The target is a helix-turn-helix transcriptional regulator from Bradyrhizobium.

Target sequence: MPPPPYMVNGSQIRAARAWLKLSREDLSRDSHVAVRTITTIESGQSVSPRTLADLERALRARGIDFIFENGQPTGIRGPAE

Starting nanobody, numbered sequentially along the chain: QVQLVETGGGLVQTGGSLRLSCKASGRTSRIATTGWFRQAPGKERDFVAKIIDVLGLTTYADSVKGRFTISRDNASNMVYLLMNNLKPEDTAVYYCAASEFARLGKNDPSVYTYWGQGTQVTVSS

Backbone model:
């Protein structure tokens, strides 16, 4: 059985964008999520799980690792350069 | 592959100030979070402060807020801990620690991979 998926949070998304040096506009293009929605989640407000998955997928494609410990989102790691 | 060396410890009177330095060498592009911890005799290592490079985000233990400041100089690969208004309870060995992850949550020593040897800070009455 696959383990239940853990959902990324706004802090992880903000940190991942900073690591990759992406604007919200850049991430919006990559993820097909509206800029306003990206702003909403990065401020700590809820969005749908589908929206979080779209953002996660776009950021993972750029080399981001999302770190969960005991089911809690605790950090990220991106590419070295 | 990353080495950390702390300097700046010493003996100071209550109310005094010290600045600790942490020099990173080796594959320093791997460092995403740098933290300071301290250990008094017979106690566990306690979190003091951390800085996350990509965000410039700083976090402090409640016991040091308003008195201590962590900062980073990217050009020199130095992280500093400025300690003002020192108290006898600040007496400890201070350790610099680093992680390859941007650490957004827990401040446990267990999540840090690289450690320095420590520098003694003694605050006299």
């Amino acid at each position: 059985m696959p383990p239940p998926p853990y959902m990324v949070n706004g802090s992880q998304i903000r940190a991942a964008r900073a690591w990759l040096k992406l604007s919200r506009e850049d991430l919006s293009r990559d993820s097909h999520v509206a800029v306003r929605t990206i702003t909403t989640i990065e401020s700590g407000q809820s969005v749908s799980p589908r929206t979080l998955a779209d953002l996660e997928r776009a950021l993972r494609a750029r080399g981001i690792d999302f770190i969960f410990e005991n089911g809690q989102p605790t950090g990220i790691r991106g590419p070295a350069e | 592959q990353v080495q950390l060396v702390e300097t700046g410890g010493g003996l100071v009177q209550t109310g005094g100030s010290l600045r600790l330095s942490c020099k990173a060498s080796g594959r320093t592009s791997r460092i995403a979070t740098t933290g300071w911890f301290r250990q008094a005799p017979g106690k566990e290592r306690d979190f003091v402060a951390k800085i996350i490079d990509v965000l410039g985000l700083t976090t402090y233990a409640d016991s040091v807020k308003g008195r201590f400041t962590i900062s980073r100089d990217n050009a020199s690969n130095m992280v500093y801990l400025l300690m003002n208004n020192l108290k006898p309870e600040d007496t400890a060995v201070y350790y610099c620690a680093a992680s390859e992850f941007a650490r957004l949550g827990k401040n446990d020593p267990s999540v840090y991979t690289y450690w320095g040897q420590g520098t003694q800070v003694t605050v006299s009455s």

All structures and binding effects here are computed, and none is measured.

## Trial 1: V54I

V54I, in the binder's CDR2, is predicted to be harmless, with no real gain. Valine rests against target W19, and isoleucine does the same. Both are branched and nonpolar, which suits a tryptophan surface, and the extra carbon finds no new partner. The working design keeps V54.

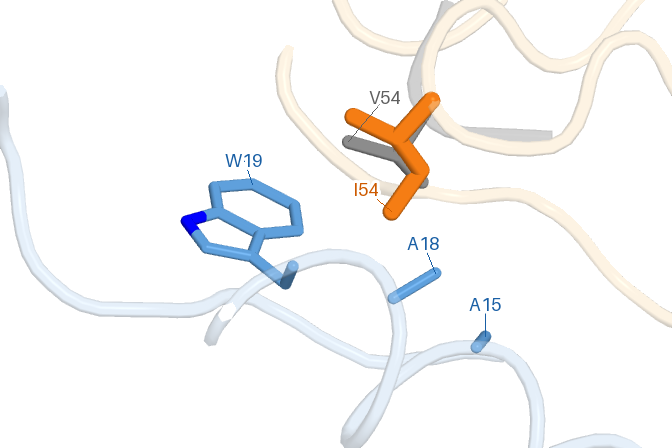
V54I beside target A15, A18 and W19, with the old side chain gray, the new one orange and target residues blue. Dashes in these pictures mark polar contacts in a single prediction; the description keeps to bonds found in a majority of the models.

## Trial 2: E100D

E100D, in CDR3, is predicted to diminish binding. Glutamate only grazes target W19 and R77, while the shorter aspartate forms a salt bridge with R77 and a backbone hydrogen bond to it. These look like gains, so the contacts do not explain the result. E100 stays.

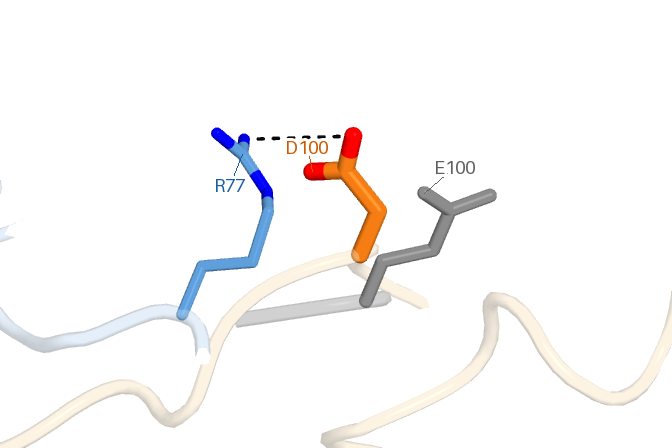
E100D near target R77.

## Trial 3: R103S and L104I

Together, the CDR3 edits R103S and L104I are predicted to be harmful. Beforehand, binder R103 forms a salt bridge with target E69. Binder L104 nestles among target S11, Q12, A15 and G75, its backbone hydrogen-bonded to that of T74. The edited binder cannot be placed reliably, and the loss cannot be assigned to either edit alone. Both are dropped.

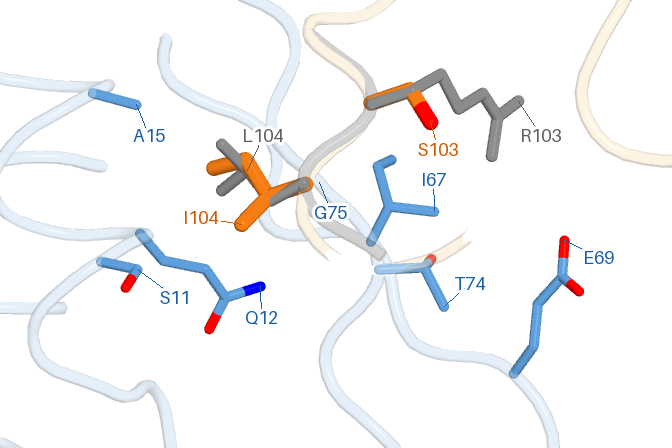
R103S and L104I with target S11, Q12, A15, I67, E69, T74 and G75.

## Trial 4: R103L

With R103L alone, the binder is predicted to bind more tightly. The salt bridge to target E69 disappears, and leucine only brushes target T74. That charge pair is evidently dispensable, perhaps because water competes for both charges, but the new contact is too faint to explain the gain. L103 enters the working design.

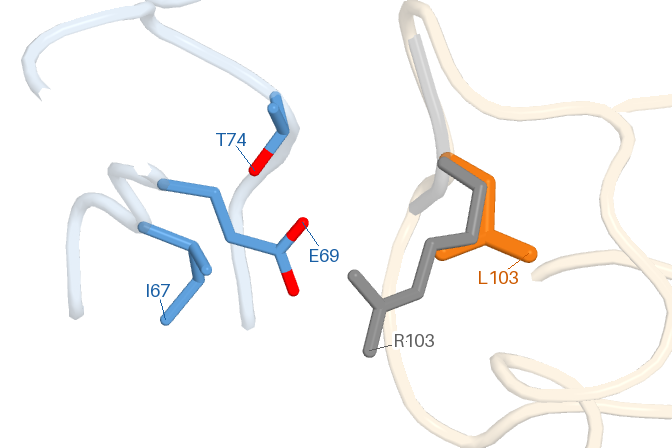
R103L near target I67, E69 and T74.

## Trial 5: F101V

F101V, also in CDR3, is predicted to boost binding. Phenylalanine lies against target I67 and R77, whereas valine meets G75, and neighboring binder A102 now reaches target W19. A smaller side chain may let the loop settle more comfortably along the target's strand. V101 is carried forward.

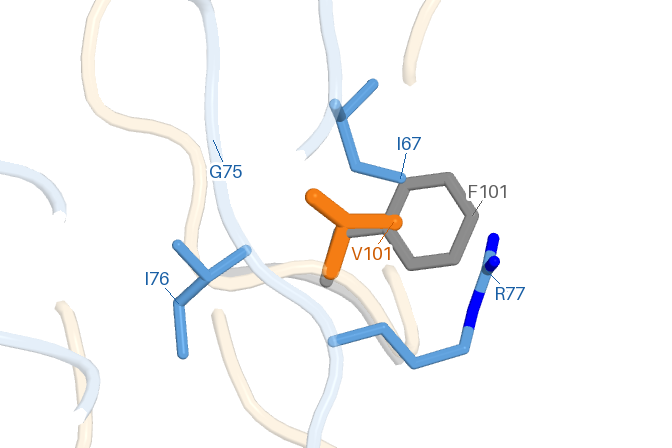
F101V with target I67, G75, I76 and R77.

## Trial 6: L104F

The prediction for L104F is that it diminishes binding. Phenylalanine keeps leucine's contacts with target S11, Q12, A15 and G75, retains the backbone bond to T74, and also presses against that residue. However, binder A102 loses target W19, and binder G105 loses its own backbone bond to T74. The ring may fit only at its neighbors' expense. L104 stays.

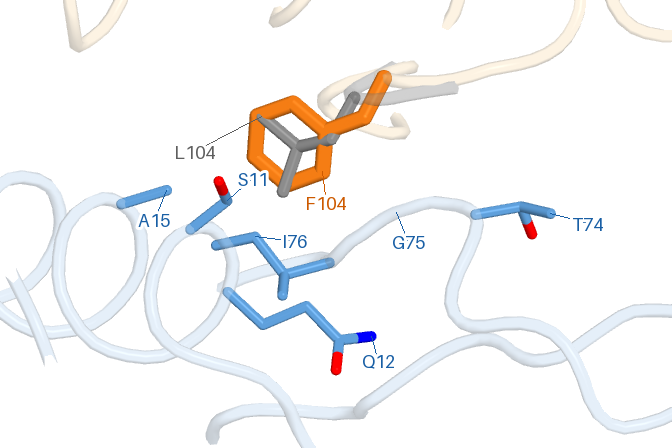
L104F among target S11, Q12, A15, T74, G75 and I76.

## Trial 7: L55F

In CDR2, L55F is predicted to be harmful. Leucine covers R14 and A15 on the target's helix. Phenylalanine shifts to A15 and A18, giving up R14, while binder V101 picks up target I67. The bulky, rigid ring may suit this stretch of helix less well. The working design retains L55.

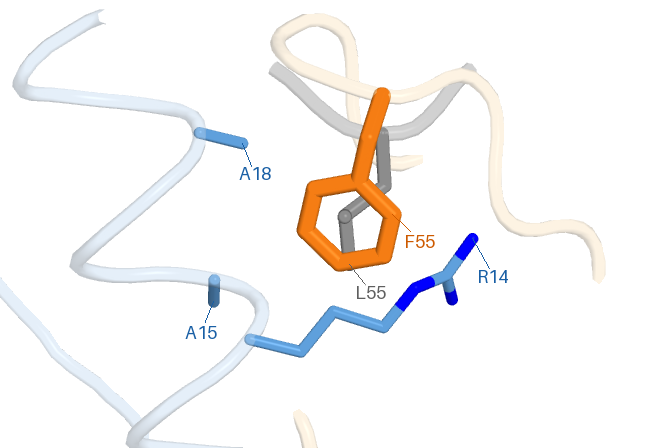
L55F against target R14, A15 and A18.

## Trial 8: G105S

G105S, in CDR3, is predicted to leave binding about the same. Serine preserves glycine's backbone hydrogen bond with target T74, an interaction that needs no particular side chain. Elsewhere, binder K106 gains contact with T74, and binder A102 loses its close fit against target I76. G105 is kept.

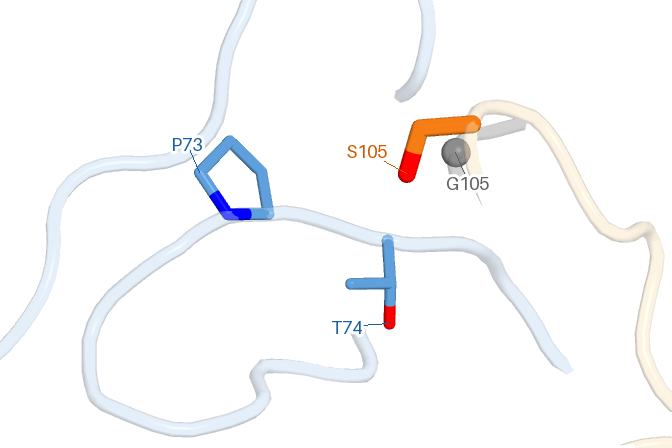
G105S beside target P73 and T74.

## Trial 9: L104S

With L104S, the binder is predicted to bind far more weakly. Leucine fills the space between target S11, Q12 and A15 on the helix and G75 on the strand. With serine, no dependable binding geometry emerges. A small polar side chain probably leaves that space unfilled, removing an anchor for CDR3. The edit is discarded.

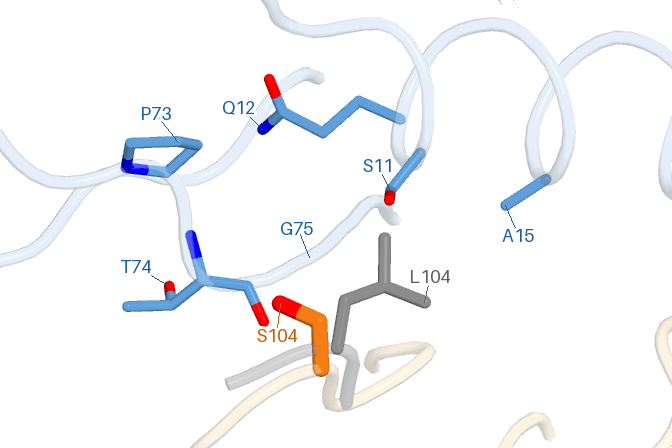
L104S with target S11, Q12, A15, P73, T74 and G75.

## Trial 10: V101S

V101S is predicted to be harmless. Valine's contact with target G75 gives way to glancing contacts with I67, I76 and R77, and binder A102 loses target W19. Since serine does about as well as valine, the earlier gain over phenylalanine plausibly comes from shedding bulk more than from any specific nonpolar contact. V101 remains.

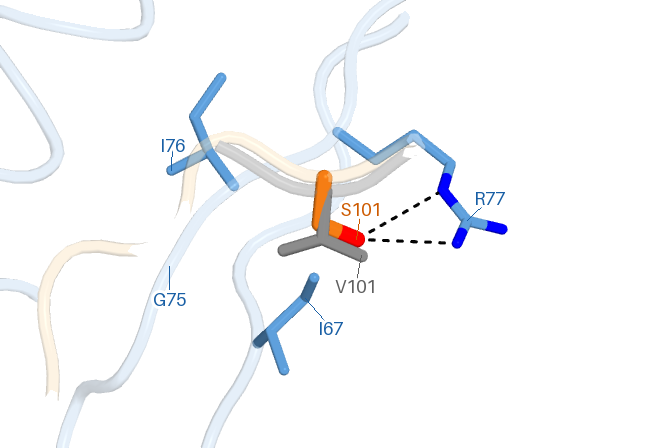
V101S near target I67, G75, I76 and R77.

## Trial 11: L55D

Predicted binding is essentially unchanged by L55D. Where leucine rests on target R14 and A15, aspartate only skims R14, A15 and A18, and it forms no salt bridge with the arginine. Binder V101 gains target I67. Tolerance of a charge suggests that this position is partly exposed to water. L55 stays.

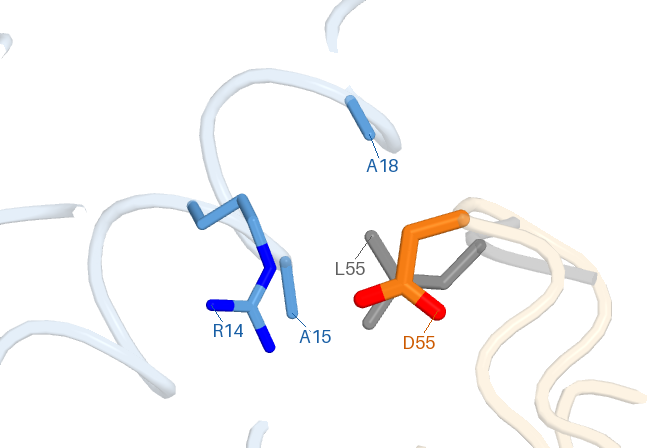
L55D beside target R14, A15 and A18.

## Trial 12: L104Y

L104Y is predicted to be very harmful. Leucine's snug position among target S11, Q12, A15 and G75 gives way to an uncertain placement of the whole binder. Tyrosine adds a hydroxyl to a ring that already fares worse than leucine, and the site may offer that group neither room nor a partner. L104 is retained.

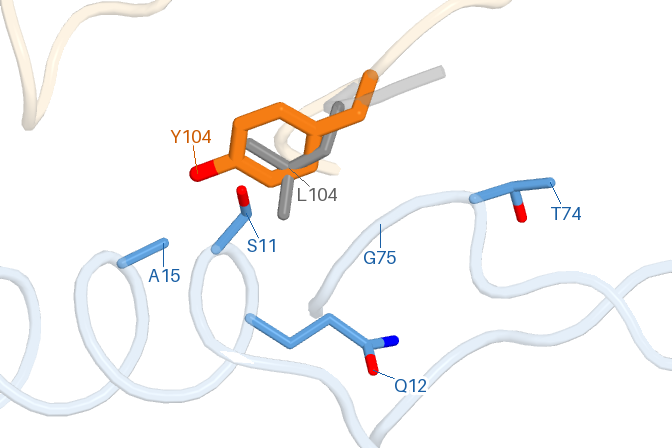
L104Y with target S11, Q12, A15, T74 and G75.

## Trial 13: L55H

L55H is predicted to be neutral for binding. Histidine keeps leucine's contacts with target R14 and A15 and adds A18. Binder L57 gains target R14 and binder V101 gains target I67, but binder L104 loses target S11. Like aspartate, and unlike phenylalanine, histidine stays within reach of R14, which may be why both are tolerated. The working design keeps L55.

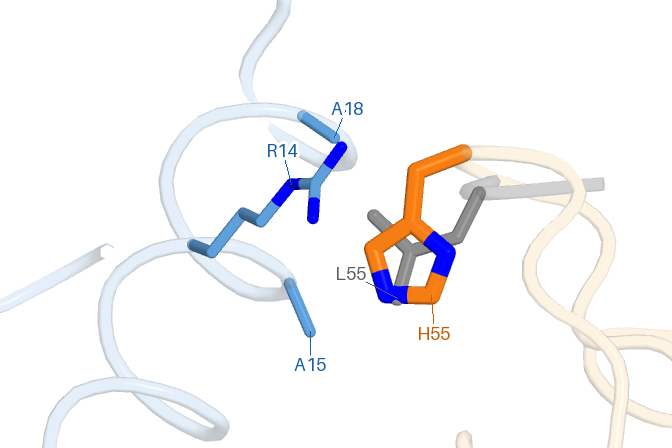
L55H against target R14, A15 and A18.

## Trial 14: S29A and E100D

Combining S29A in CDR1 with E100D in CDR3 is predicted to be helpful. Binder S29 hydrogen-bonds to target E81, whereas alanine has no lasting contact. At binder position 100, faint contacts with target W19 and R77 become a close fit and a salt bridge with R77. Binder R30 also gains target W19, and binder V101 gains target I67.

E100D alone was predicted to be harmful in trial 2, before positions 101 and 103 changed, and S29A has no trial of its own. The gain therefore belongs to the pair in this setting. Both edits join the working design.

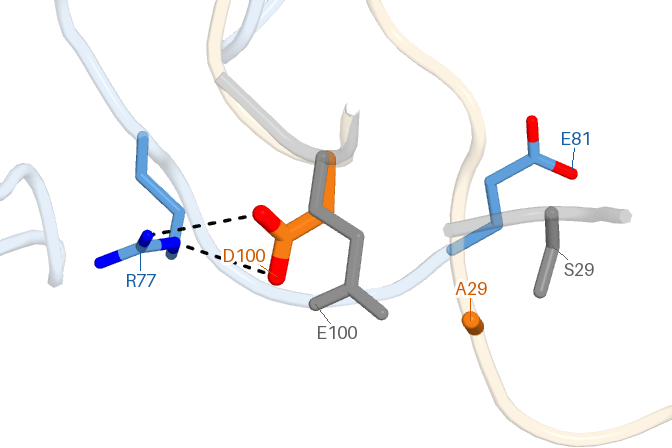
S29A and E100D with target R77 and E81.

## Trial 15: V54N

V54N is predicted to diminish binding sharply. In the working design, valine touches target A18 as well as W19, while asparagine keeps only W19. The losses spread to other loops and neighbors: binder R30, L55 and L104 lose target W19, R14 and S11, respectively. Since isoleucine was tolerated, this patch seems to need a nonpolar partner and to compensate poorly for burying an amide. V54 stays.

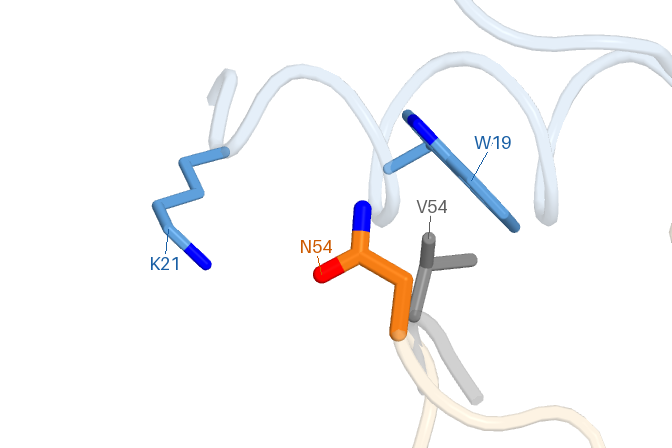
V54N near target W19 and K21, with the old binder laid onto the new pose.

## Trial 16: A102W

The CDR3 edit A102W is predicted to make the binder bind much more weakly. Alanine sits against target I76, and their backbones share a hydrogen bond. With tryptophan, the binder has no convincing position on the target. So close a backbone approach probably leaves no room for a large ring. A102 is kept.

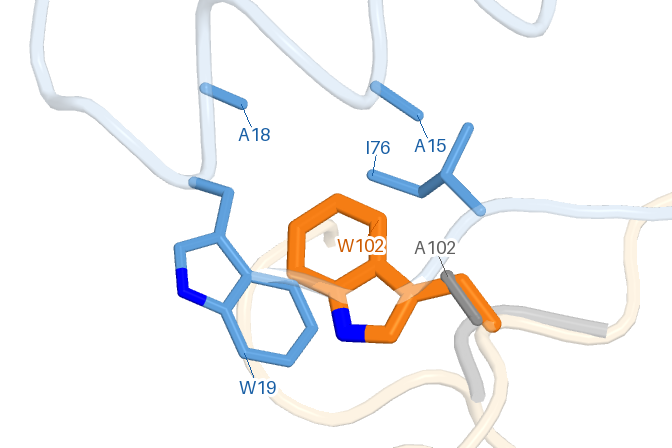
A102W with target A15, A18, W19 and I76.

## Trial 17: L104F

On the updated working design, L104F is again predicted to be harmful. Leucine here contacts target S11, Q12 and G75. Phenylalanine adds A15 and T74 and keeps the backbone bond, while binder V54 also gains target A15. This time no neighboring contacts are lost, so the losses in trial 6 cannot be the whole explanation. Crowding is possible, though the contacts do not show it. L104 remains.

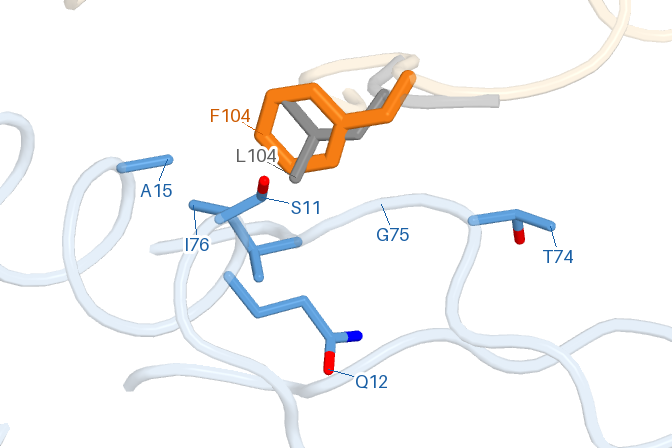
L104F among target S11, Q12, A15, T74, G75 and I76.

## Trial 18: L103Y

L103Y is predicted to diminish binding. Leucine brushes target T74, and tyrosine makes similarly light contact with T74 and E69. Binder K106 gains T74, but binder V101 loses target I67 and binder G105 loses its backbone bond to T74. The ring may disturb the loop while adding little itself. L103 stays.

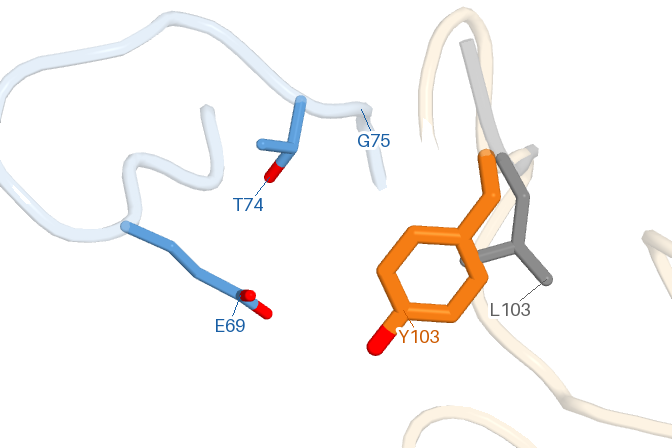
L103Y near target E69, T74 and G75.

## The final design

The best design overall is the one from trial 14, carrying S29A, E100D, F101V and R103L. It is predicted to bind far more tightly than the starting nanobody, and its interface is modelled with confidence.

Final sequence: QVQLVETGGGLVQTGGSLRLSCKASGRTARIATTGWFRQAPGKERDFVAKIIDVLGLTTYADSVKGRFTISRDNASNMVYLLMNNLKPEDTAVYYCAASDVALLGKNDPSVYTYWGQGTQVTVSS

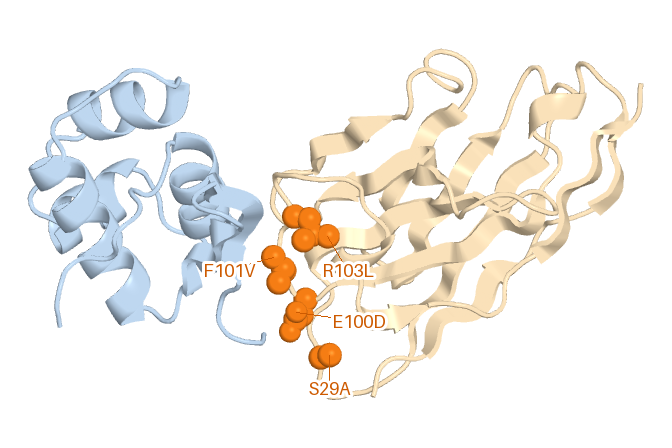
The whole final complex, with the target pale blue, the binder pale orange and the side chains that differ from the start as orange spheres.

## What this target wants

The predictions favor a CDR3 that lies close along the target's strand, with binder A102 backbone-bonded to target I76, and binder L104 and G105 to target T74. Leucine is the preferred side chain at 104, between helix and strand. Phenylalanine does worse there, and serine and tyrosine far worse. The rest of this stretch favors modest side chains: valine or serine at 101, alanine at 102, leucine at 103, and glycine or serine at 105.

Target W19 is the other focus, contacted by binder R30, A32 and V54. Position 54 favors a branched nonpolar residue, valine or isoleucine, over polar asparagine. Position 55 is more forgiving, accepting leucine, histidine or aspartate, though phenylalanine is disfavored.

Charge pairs depend on their setting. The final model links binder D100 with target R77 and binder R30 with target E81, yet D100 is favored only alongside the other retained edits, and the starting salt bridge to target E69 is expendable. Above all, the predictions argue against aromatic bulk at binder positions 101 to 104, and against polar replacements at 54 and 104.